# Shaping a minibinder against a DUF58 domain-containing protein

The target, a DUF58 domain-containing protein or possibly one domain of it: MTRSLHVPGASLRATELVALRETAREHFHPWFAGDWPGAVLVADFRPSMLSGQLRAFRSVAAAEALALIGWRVVQDGGWVALLALGASAPVVVPSAQGETGMREIITGLVAAHEAAEAMALAGSFDDPPLVPGLGALDALALPGAGLVIASGFEMPGQGLGARLETLCRAHLLRLLHVTDGKDGDPDPQCGLVALDANLPPEQVAPYLGQALRRACPYG

The starting minibinder, 64 residues long: MLSERERRLKKLERQLRSLAELAKEKMSKEEILNFFKKQILKKGGTEEEANEFLDEIVEEFFDN

Backbone model:
């Protein structure tokens, strides 16, 4: 076994997510503009996501990708909302518009990530199943809105496929499969957008701008 | 070849390693080692398995 340590970035900082505003403007503009009236951003911060290899925890990469998308949506005049899942109570940020709204989403992402860190440092390492956590979407997601789920999809629980099919019929569903290259990760299904946590957001953004236009595997 | 117990312990060890630098921001070395040992023992590790892991953590994250 190599003795090299990776020390992936575990901290989620509001200033870094705010700084992605300009990256989103530069890389999403030609392909994303005007397509979504609003979006619910779903962040998976369950314990399995608090892991990474070289650059960042999968949770941090998920938050970065969601922030890029959220910035683009509000820059196009849409609304954004947040559902952040973890080992404790979910964090919900209701829909809001503009830069102020996106800053509220970022505050929610940071708070949810800090809560997830606290749960891990308190010894909570088992993922609650994903499907029951998605139940909170019933209060947030409007028909026709974008719905972006960023997760490793571990411990899905019962009926993930059927739940996603239902969501896709009602929403512009996009699935961001966040990986760090470890063995045992399932291959992405057709239409999943794969996100490598080792890639910085500046490299992820151009890829997302193209991939999000085409990716709805359940519709 | 690993038993279910051994697989669970190896998974926990990886999770604890991922958290080591974050823990250093909030906890002393002794607090971190005690916390990690407690988690290994709680998941069915022996004292010997826990101490071996702690030696690895000290070497990887605390020795210069």
């Amino acid at each position: 076994m190599t003795r090299s340590l990776h020390v992936p970035g575990a901290s989620l900082r509001a200033t870094e997510l705010v700084a992605l505003r300009e990256t989103a403007r530069e890389h999403f503009h030609p392909w994303f503009a005007g397509d979504w009236p609003g979006a619910v951003l779903v962040a998976d911060f369950r314990p399995s996501m608090l892991s990474g290899q070289l650059r960042a925890f999968r949770s941090v990469a998920a938050a970065e990708a969601l922030a890029l998308i959220g910035w683009r949506v509000v820059q196009d005049g849409g609304w954004v909302a947040l559902l952040a899942l973890g080992a404790s109570a979910p964090v919900v940020v209701p829909s809001a518009q503009g830069e102020t709204g996106m800053r509220e989403i970022i505050t929610g992402l940071v708070a949810a990530h800090e809560a997830a860190e606290a749960m891990a440092l308190a010894g909570s390492f088992d993922d609650p199943p994903l499907v029951p956590g998605l139940g909170a979407l019933d209060a947030l997601a409007l028909p026709g809105a974008g719905l972006v789920i960023a997760s490793g999809f571990e411990m899905p629980g019962q009926g993930l496929g059927a739940r996603l099919e239902t969501l896709c019929r009602a929403h512009l569903l996009r699935l961001l499969h966040v990986t760090d290259g470890k063995d045992g990760d399932p291959d992405p299904q057709c239409g999943l957008v794969a996100l490598d946590a080792n890639l910085p957001p500046e490299q992820v953004a151009p890829y997302l701008g193209q991939a999000l236009r085409r990716a709805c595997p359940y519709g | 070849m690993l038993s279910e117990r051994e697989r669970r312990l190896k998974k926990l060890e990886r999770q604890l390693r991922s958290l080591a630098e974050l823990a250093k921001e909030k906890m002393s070395k002794e607090e971190i080692l005690n916390f990690f040992k407690k988690q290994i023992l709680k998941k069915g590790g022996t004292e010997e398995e826990a101490n071996e892991f702690l030696d690895e953590i000290v070497e990887e994250f605390f020795d210069n």

The site combined a helical stretch of the target (Glu117, Ala120, Leu121) with loop residues including Val7, Ser51, Phe57, Gly123 and Phe125. The binder met it with helices 1 and 2. All structures and binding outcomes here were computed, not measured. Each design was made from the running best, initially the starting sequence.

## The surface around target Leu121 and Phe125

Phe35Glu gave a far worse predicted binder. From helix 2, the phenylalanine had rested against target Leu121, Gly123 and Phe125, whereas the variant had no reliable pose. A charged carboxylate was probably a poor substitute for an aromatic ring on this nonpolar patch.

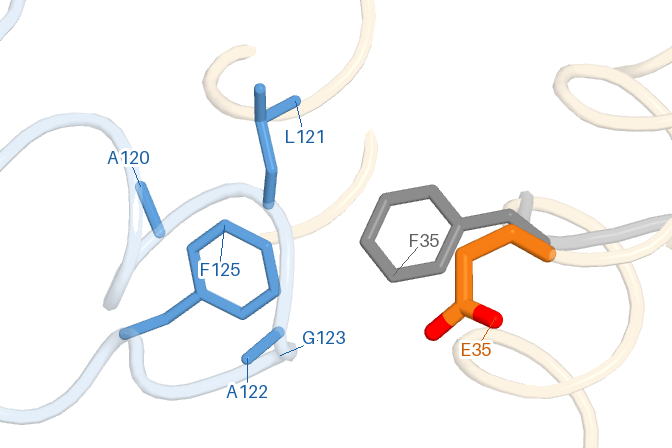
Phe35Glu laid onto the earlier pose near target Leu121, Gly123 and Phe125, with the old side chain gray, the new one orange and target residues blue. The close-ups each come from a single predicted structure, whose polar contacts are dashed; the text follows the consensus of the predictions, so the two can differ.

With Leu12Lys, Ala23Arg and Glu60Ala in place, the binder was expected to bind far worse. Binder Leu12 had lain against target Phe125, while Ala23 and Glu60 had only grazed target Leu121 and Leu5, respectively. No convincing complex emerged. Two new charges beside hydrophobic residues may have been responsible, but no swap could be blamed individually.

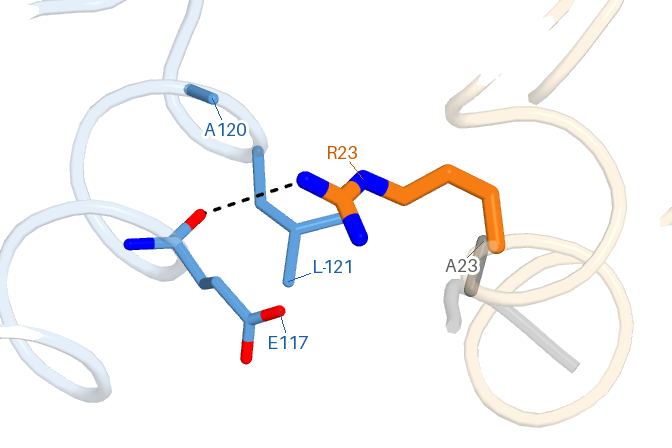
Ala23Arg with target Glu117, Ala120 and Leu121.

The Gln39Leu variant was predicted to be a worse binder than the running best. The helix 2 glutamine had packed against target Phe125; leucine merely brushed target Gly123, and the binder shifted. Being more hydrophobic was evidently not enough, perhaps because the branched side chain fitted less well.

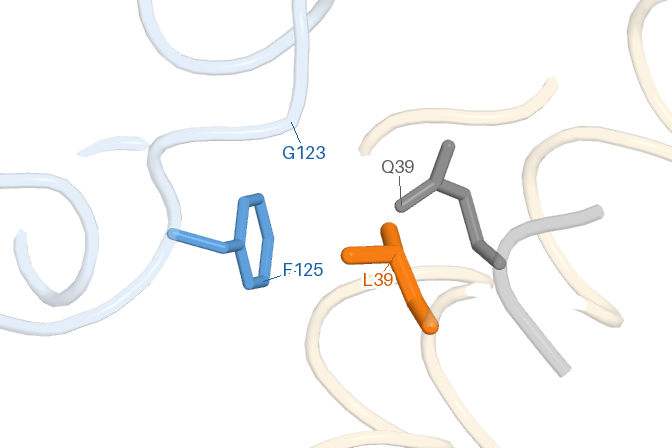
Gln39Leu with target Gly123 and Phe125.

Ala23Glu yielded a binder that, in the model, gripped far less firmly than the running best. The helix 1 alanine had scarcely met target Leu121, yet replacing it left the pose uncertain. As with the earlier arginine, there may have been little room for a long, charged side chain.

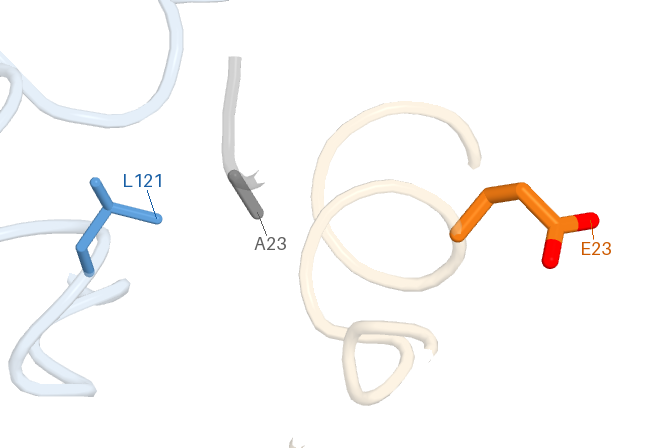
Ala23Glu laid onto the earlier pose beside target Leu121.

For Leu22Lys, predicted binding was greatly weakened. The helix 1 leucine had packed against target Glu117 and Leu121. Lysine instead formed a salt bridge with that glutamate and a hydrogen bond to target Ser11. Binder Lys11 also paired with target Glu154, and binder Gln15 bonded to the backbone of target Pro47. These polar gains apparently could not replace the nonpolar packing.

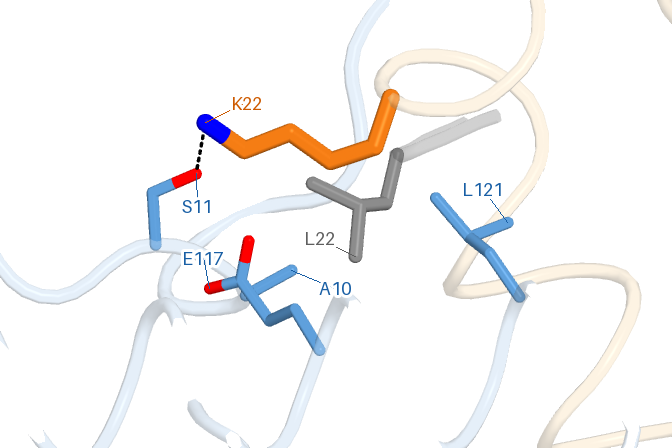
Leu22Lys with target Ala10, Ser11, Glu117 and Leu121.

In terms of expected binding, Leu22Arg, Glu25Gln and Phe35Tyr made the design far inferior to the running best. It could not be placed with confidence. Binder Glu25 had been only marginally in touch with target Ser11, so the likelier causes were the charge at position 22 or the added hydroxyl at 35, both facing target Leu121. Their effects were not separated.

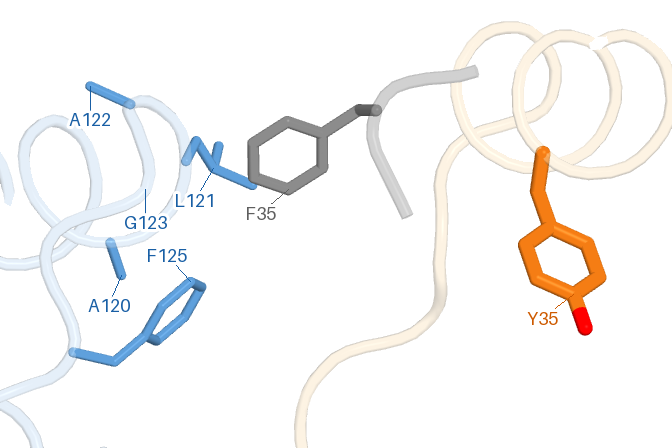
Phe35Tyr laid onto the earlier pose near target Leu121, Gly123 and Phe125.

## Helix 2 and its neighbors along the target loop

Lys43Arg brought essentially no change in predicted binding and was not kept. The helix 2 lysine had formed a salt bridge with target Asp126; arginine hydrogen-bonded to the backbone of target Gly123 and leaned on target Phe125. One set of contacts seemed to offset the other.

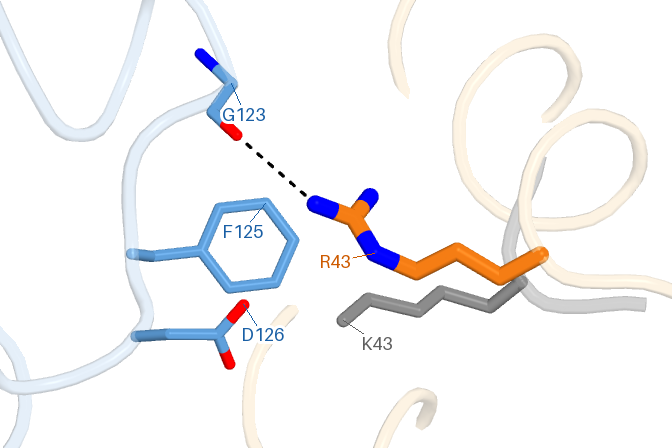
Lys43Arg with target Gly123, Phe125 and Asp126.

With Leu22Met, Gln39Leu and Glu60Ile in place, the binder was modelled as binding worse. Methionine retained target Glu117 and Leu121 and added Ala10 and Phe57. Binder Leu39 reached target Phe125 this time, and Ile60, in helix 3, settled against target Leu5. These contacts did not explain the decline, although Gln39Leu had already been unfavorable alone.

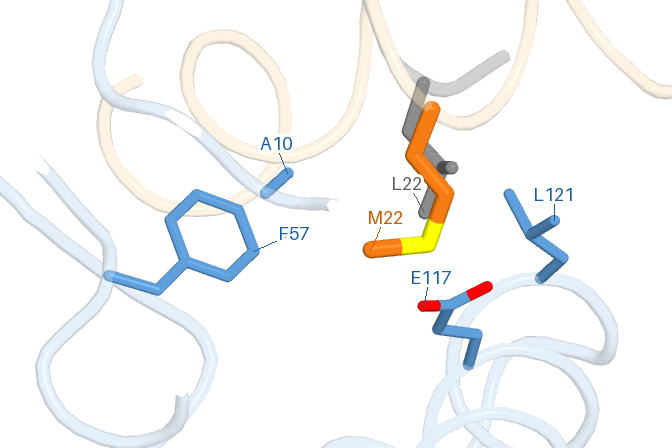
Leu22Met with target Ala10, Phe57, Glu117 and Leu121.

The Gln39Phe variant was a far worse predicted binder than the running best. Where glutamine had lain against target Phe125, the new ring left no dependable pose. Together with the leucine result, this suggested that the position suited a slender, flexible side chain with a polar tip.

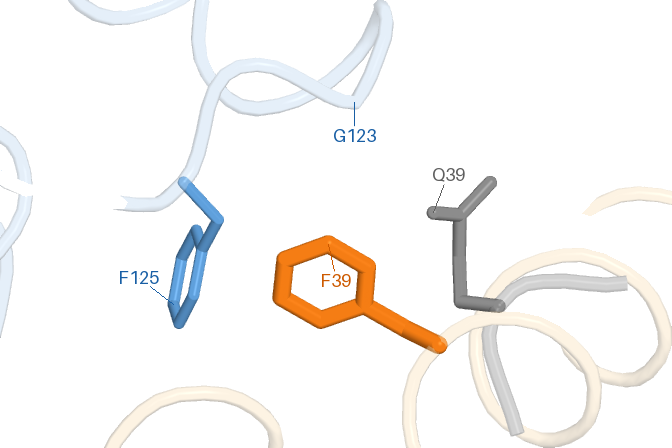
Gln39Phe with target Gly123 and Phe125.

## The target-facing side of helix 1

Ser18Asp yielded a binder expected to grip more firmly, and it became the running best. Aspartate packed against target Ser51 and Phe57, just as serine had. The new contact lay one helical turn away, where binder Arg14 formed a salt bridge with target Asp180. The aspartate may have helped orient that arginine, so the benefit could have been indirect.

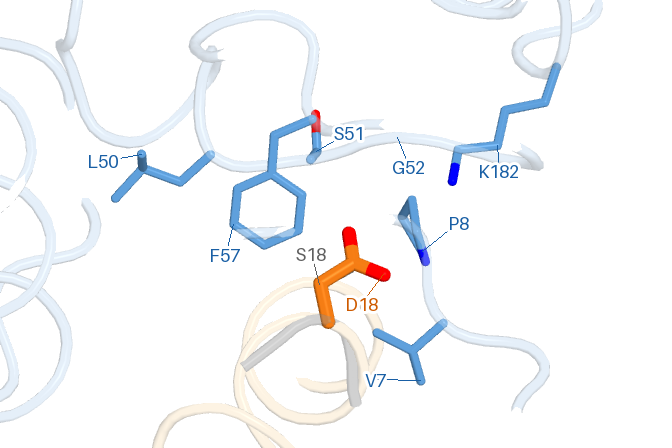
Ser18Asp with target residues including Ser51, Gly52, Phe57 and Lys182.

For Leu12Met, Leu19Ala and Glu21Lys together, predicted binding was greatly weakened relative to the running best. Binder Leu19 had packed against target Ala120 and Phe125, but alanine only skimmed target Leu121 and Phe125. As the pose moved, binder Met12 and Gln39 lost their hold on target Phe125. Binder Lys21 kept target Val7 and joined Leu22 against target Phe57, while binder Lys26 paired with target Glu117. These additions apparently did not compensate for the loosening around the target's Phe125 ring.

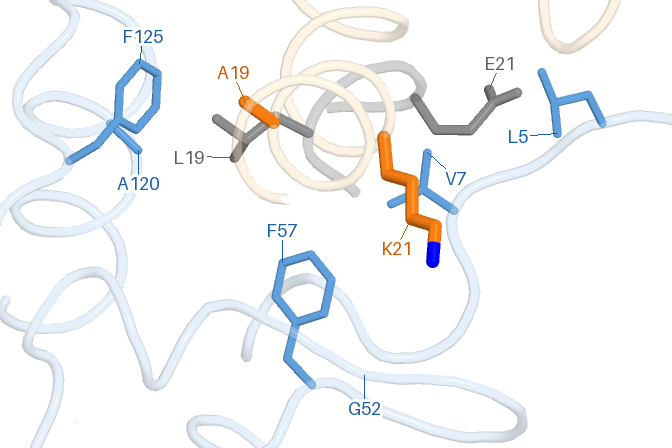
Glu21Lys and Leu19Ala with target residues including Val7, Phe57, Ala120 and Phe125.

In terms of predicted binding, Leu12Met, Glu21Lys and Lys43Val made the design superior, and all three joined Ser18Asp in the new running best. Binder Met12 stayed on target Phe125, Lys21 only grazed target Val7 and Gln53, and Val43 gave up the salt bridge to target Asp126. In the shifted pose, binder Asp18 hydrogen-bonded to target Gln53, and binder Leu22 and Glu25 packed against target Val7. This reseating may have produced the gain, though no single swap could be credited. Since two swaps were shared with the previous design, Leu19Ala became the likeliest cause of that earlier loss.

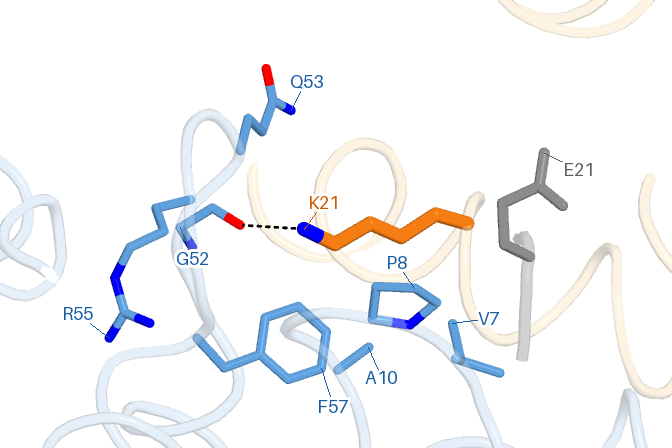
Glu21Lys with target residues including Val7, Gln53, Arg55 and Phe57.

Leu19Phe gave a far worse predicted binder. The ring kept leucine's contacts with target Ala120, Leu121 and Phe125 and added target Leu50, but binder Leu22 came away from target Leu121. The extra bulk may have propped the helix off the surface. Alongside the alanine result, this pointed to a space sized for leucine.

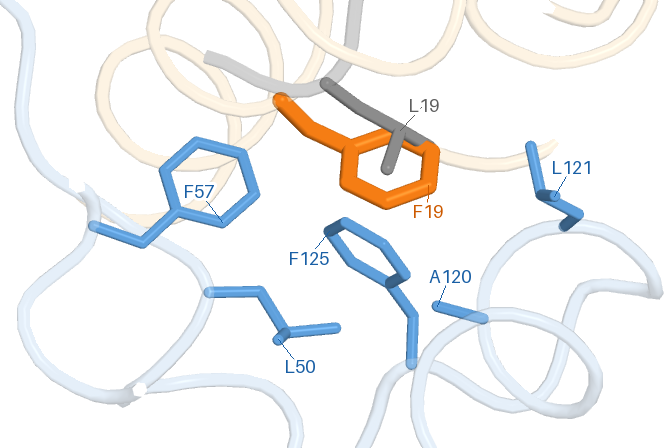
Leu19Phe with target Leu50, Phe57, Ala120, Leu121 and Phe125.

With Leu22Ala in place, the binder was expected to bind far worse. Leucine had spanned target Val7, Glu117 and Leu121, whereas alanine hardly reached target Ala10 and Glu117. Binder Lys26 also lost target Leu121, although binder Lys21 gained a hydrogen bond to the backbone of target Gln53. As with Leu22Lys, a polar gain seemed insufficient to replace hydrophobic packing.

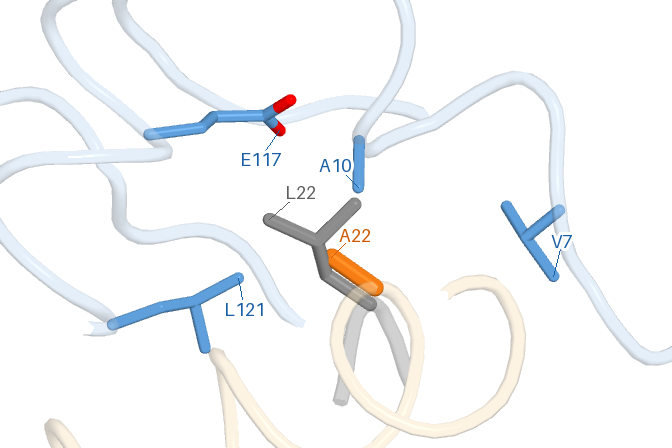
Leu22Ala with target Val7, Ala10, Glu117 and Leu121.

## Helix 2 beside target Gly123

The variant carrying Phe35Pro, Gln39Met and Lys42Met was predicted to be a far worse binder than the running best. Binder Phe35 had covered target Leu121, Ala122, Gly123 and Phe125; proline held none of them steadily. Binder Met39 still met target Phe125, while Met42 lost lysine's faint contact with target Gly123. The pose shifted, bringing binder Lys21 onto target Pro8 but separating Asp18 from target Gln53, and Leu22 and Glu25 from target Val7. Proline, which removed the ring and tends to disrupt helices, was the most plausible cause, though it was not tested alone.

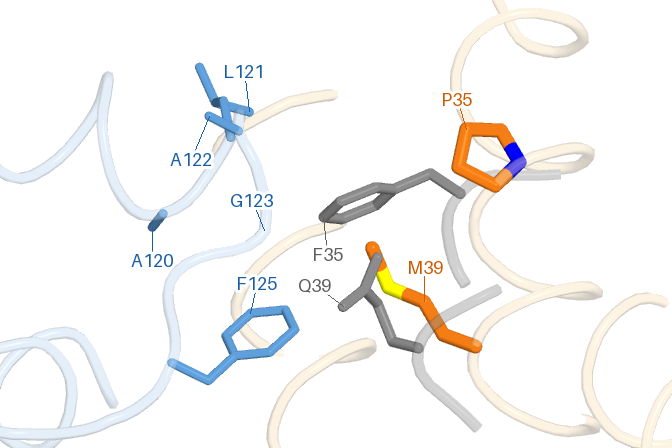
Phe35Pro and Gln39Met with target residues including Leu121, Ala122, Gly123 and Phe125.

## What the target wants from a binder

The best design overall carried Leu12Met, Ser18Asp, Glu21Lys and Lys43Val. It had a confidently modelled interface and was predicted to bind far better than the starting design.

Its sequence: MLSERERRLKKMERQLRDLAKLAKEKMSKEEILNFFKKQILKVGGTEEEANEFLDEIVEEFFDN

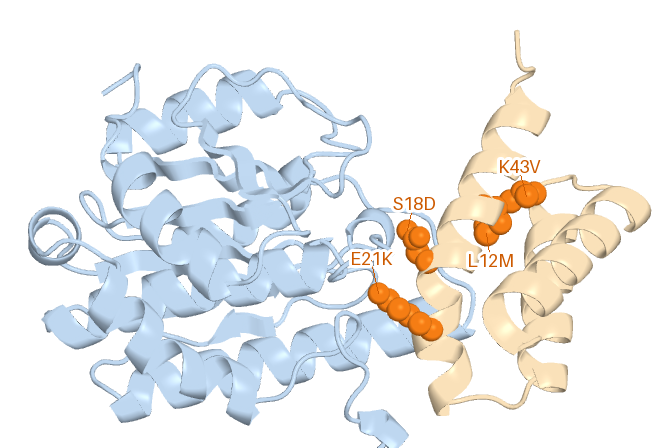
The final complex, with the target pale blue, the binder pale orange and side chains that differ from the start as orange spheres.

The predictions favored a close-fitting, largely nonpolar collar around target Phe125, formed by binder Met12, Gln15, Leu16, Leu19, Phe35 and Gln39, with Gln15 also bonding to its backbone. Binder Leu19, Leu22 and Phe35 covered target Leu121. The preferred side chains were leucine at 19 and 22, phenylalanine at 35, glutamine at 39 and a small alanine at 23.

Charges were favored around this core, where binder Asp18 hydrogen-bonded to target Gln53 and the Gly52 backbone, and binder Lys26 paired with target Glu117. Position 43 appeared tolerant, and its salt bridge dispensable. The predictions argued against charge at binder positions 22, 23 and 35, against new rings at 19 and 39, and against trimming the core leucines, even when a swap offered extra contacts.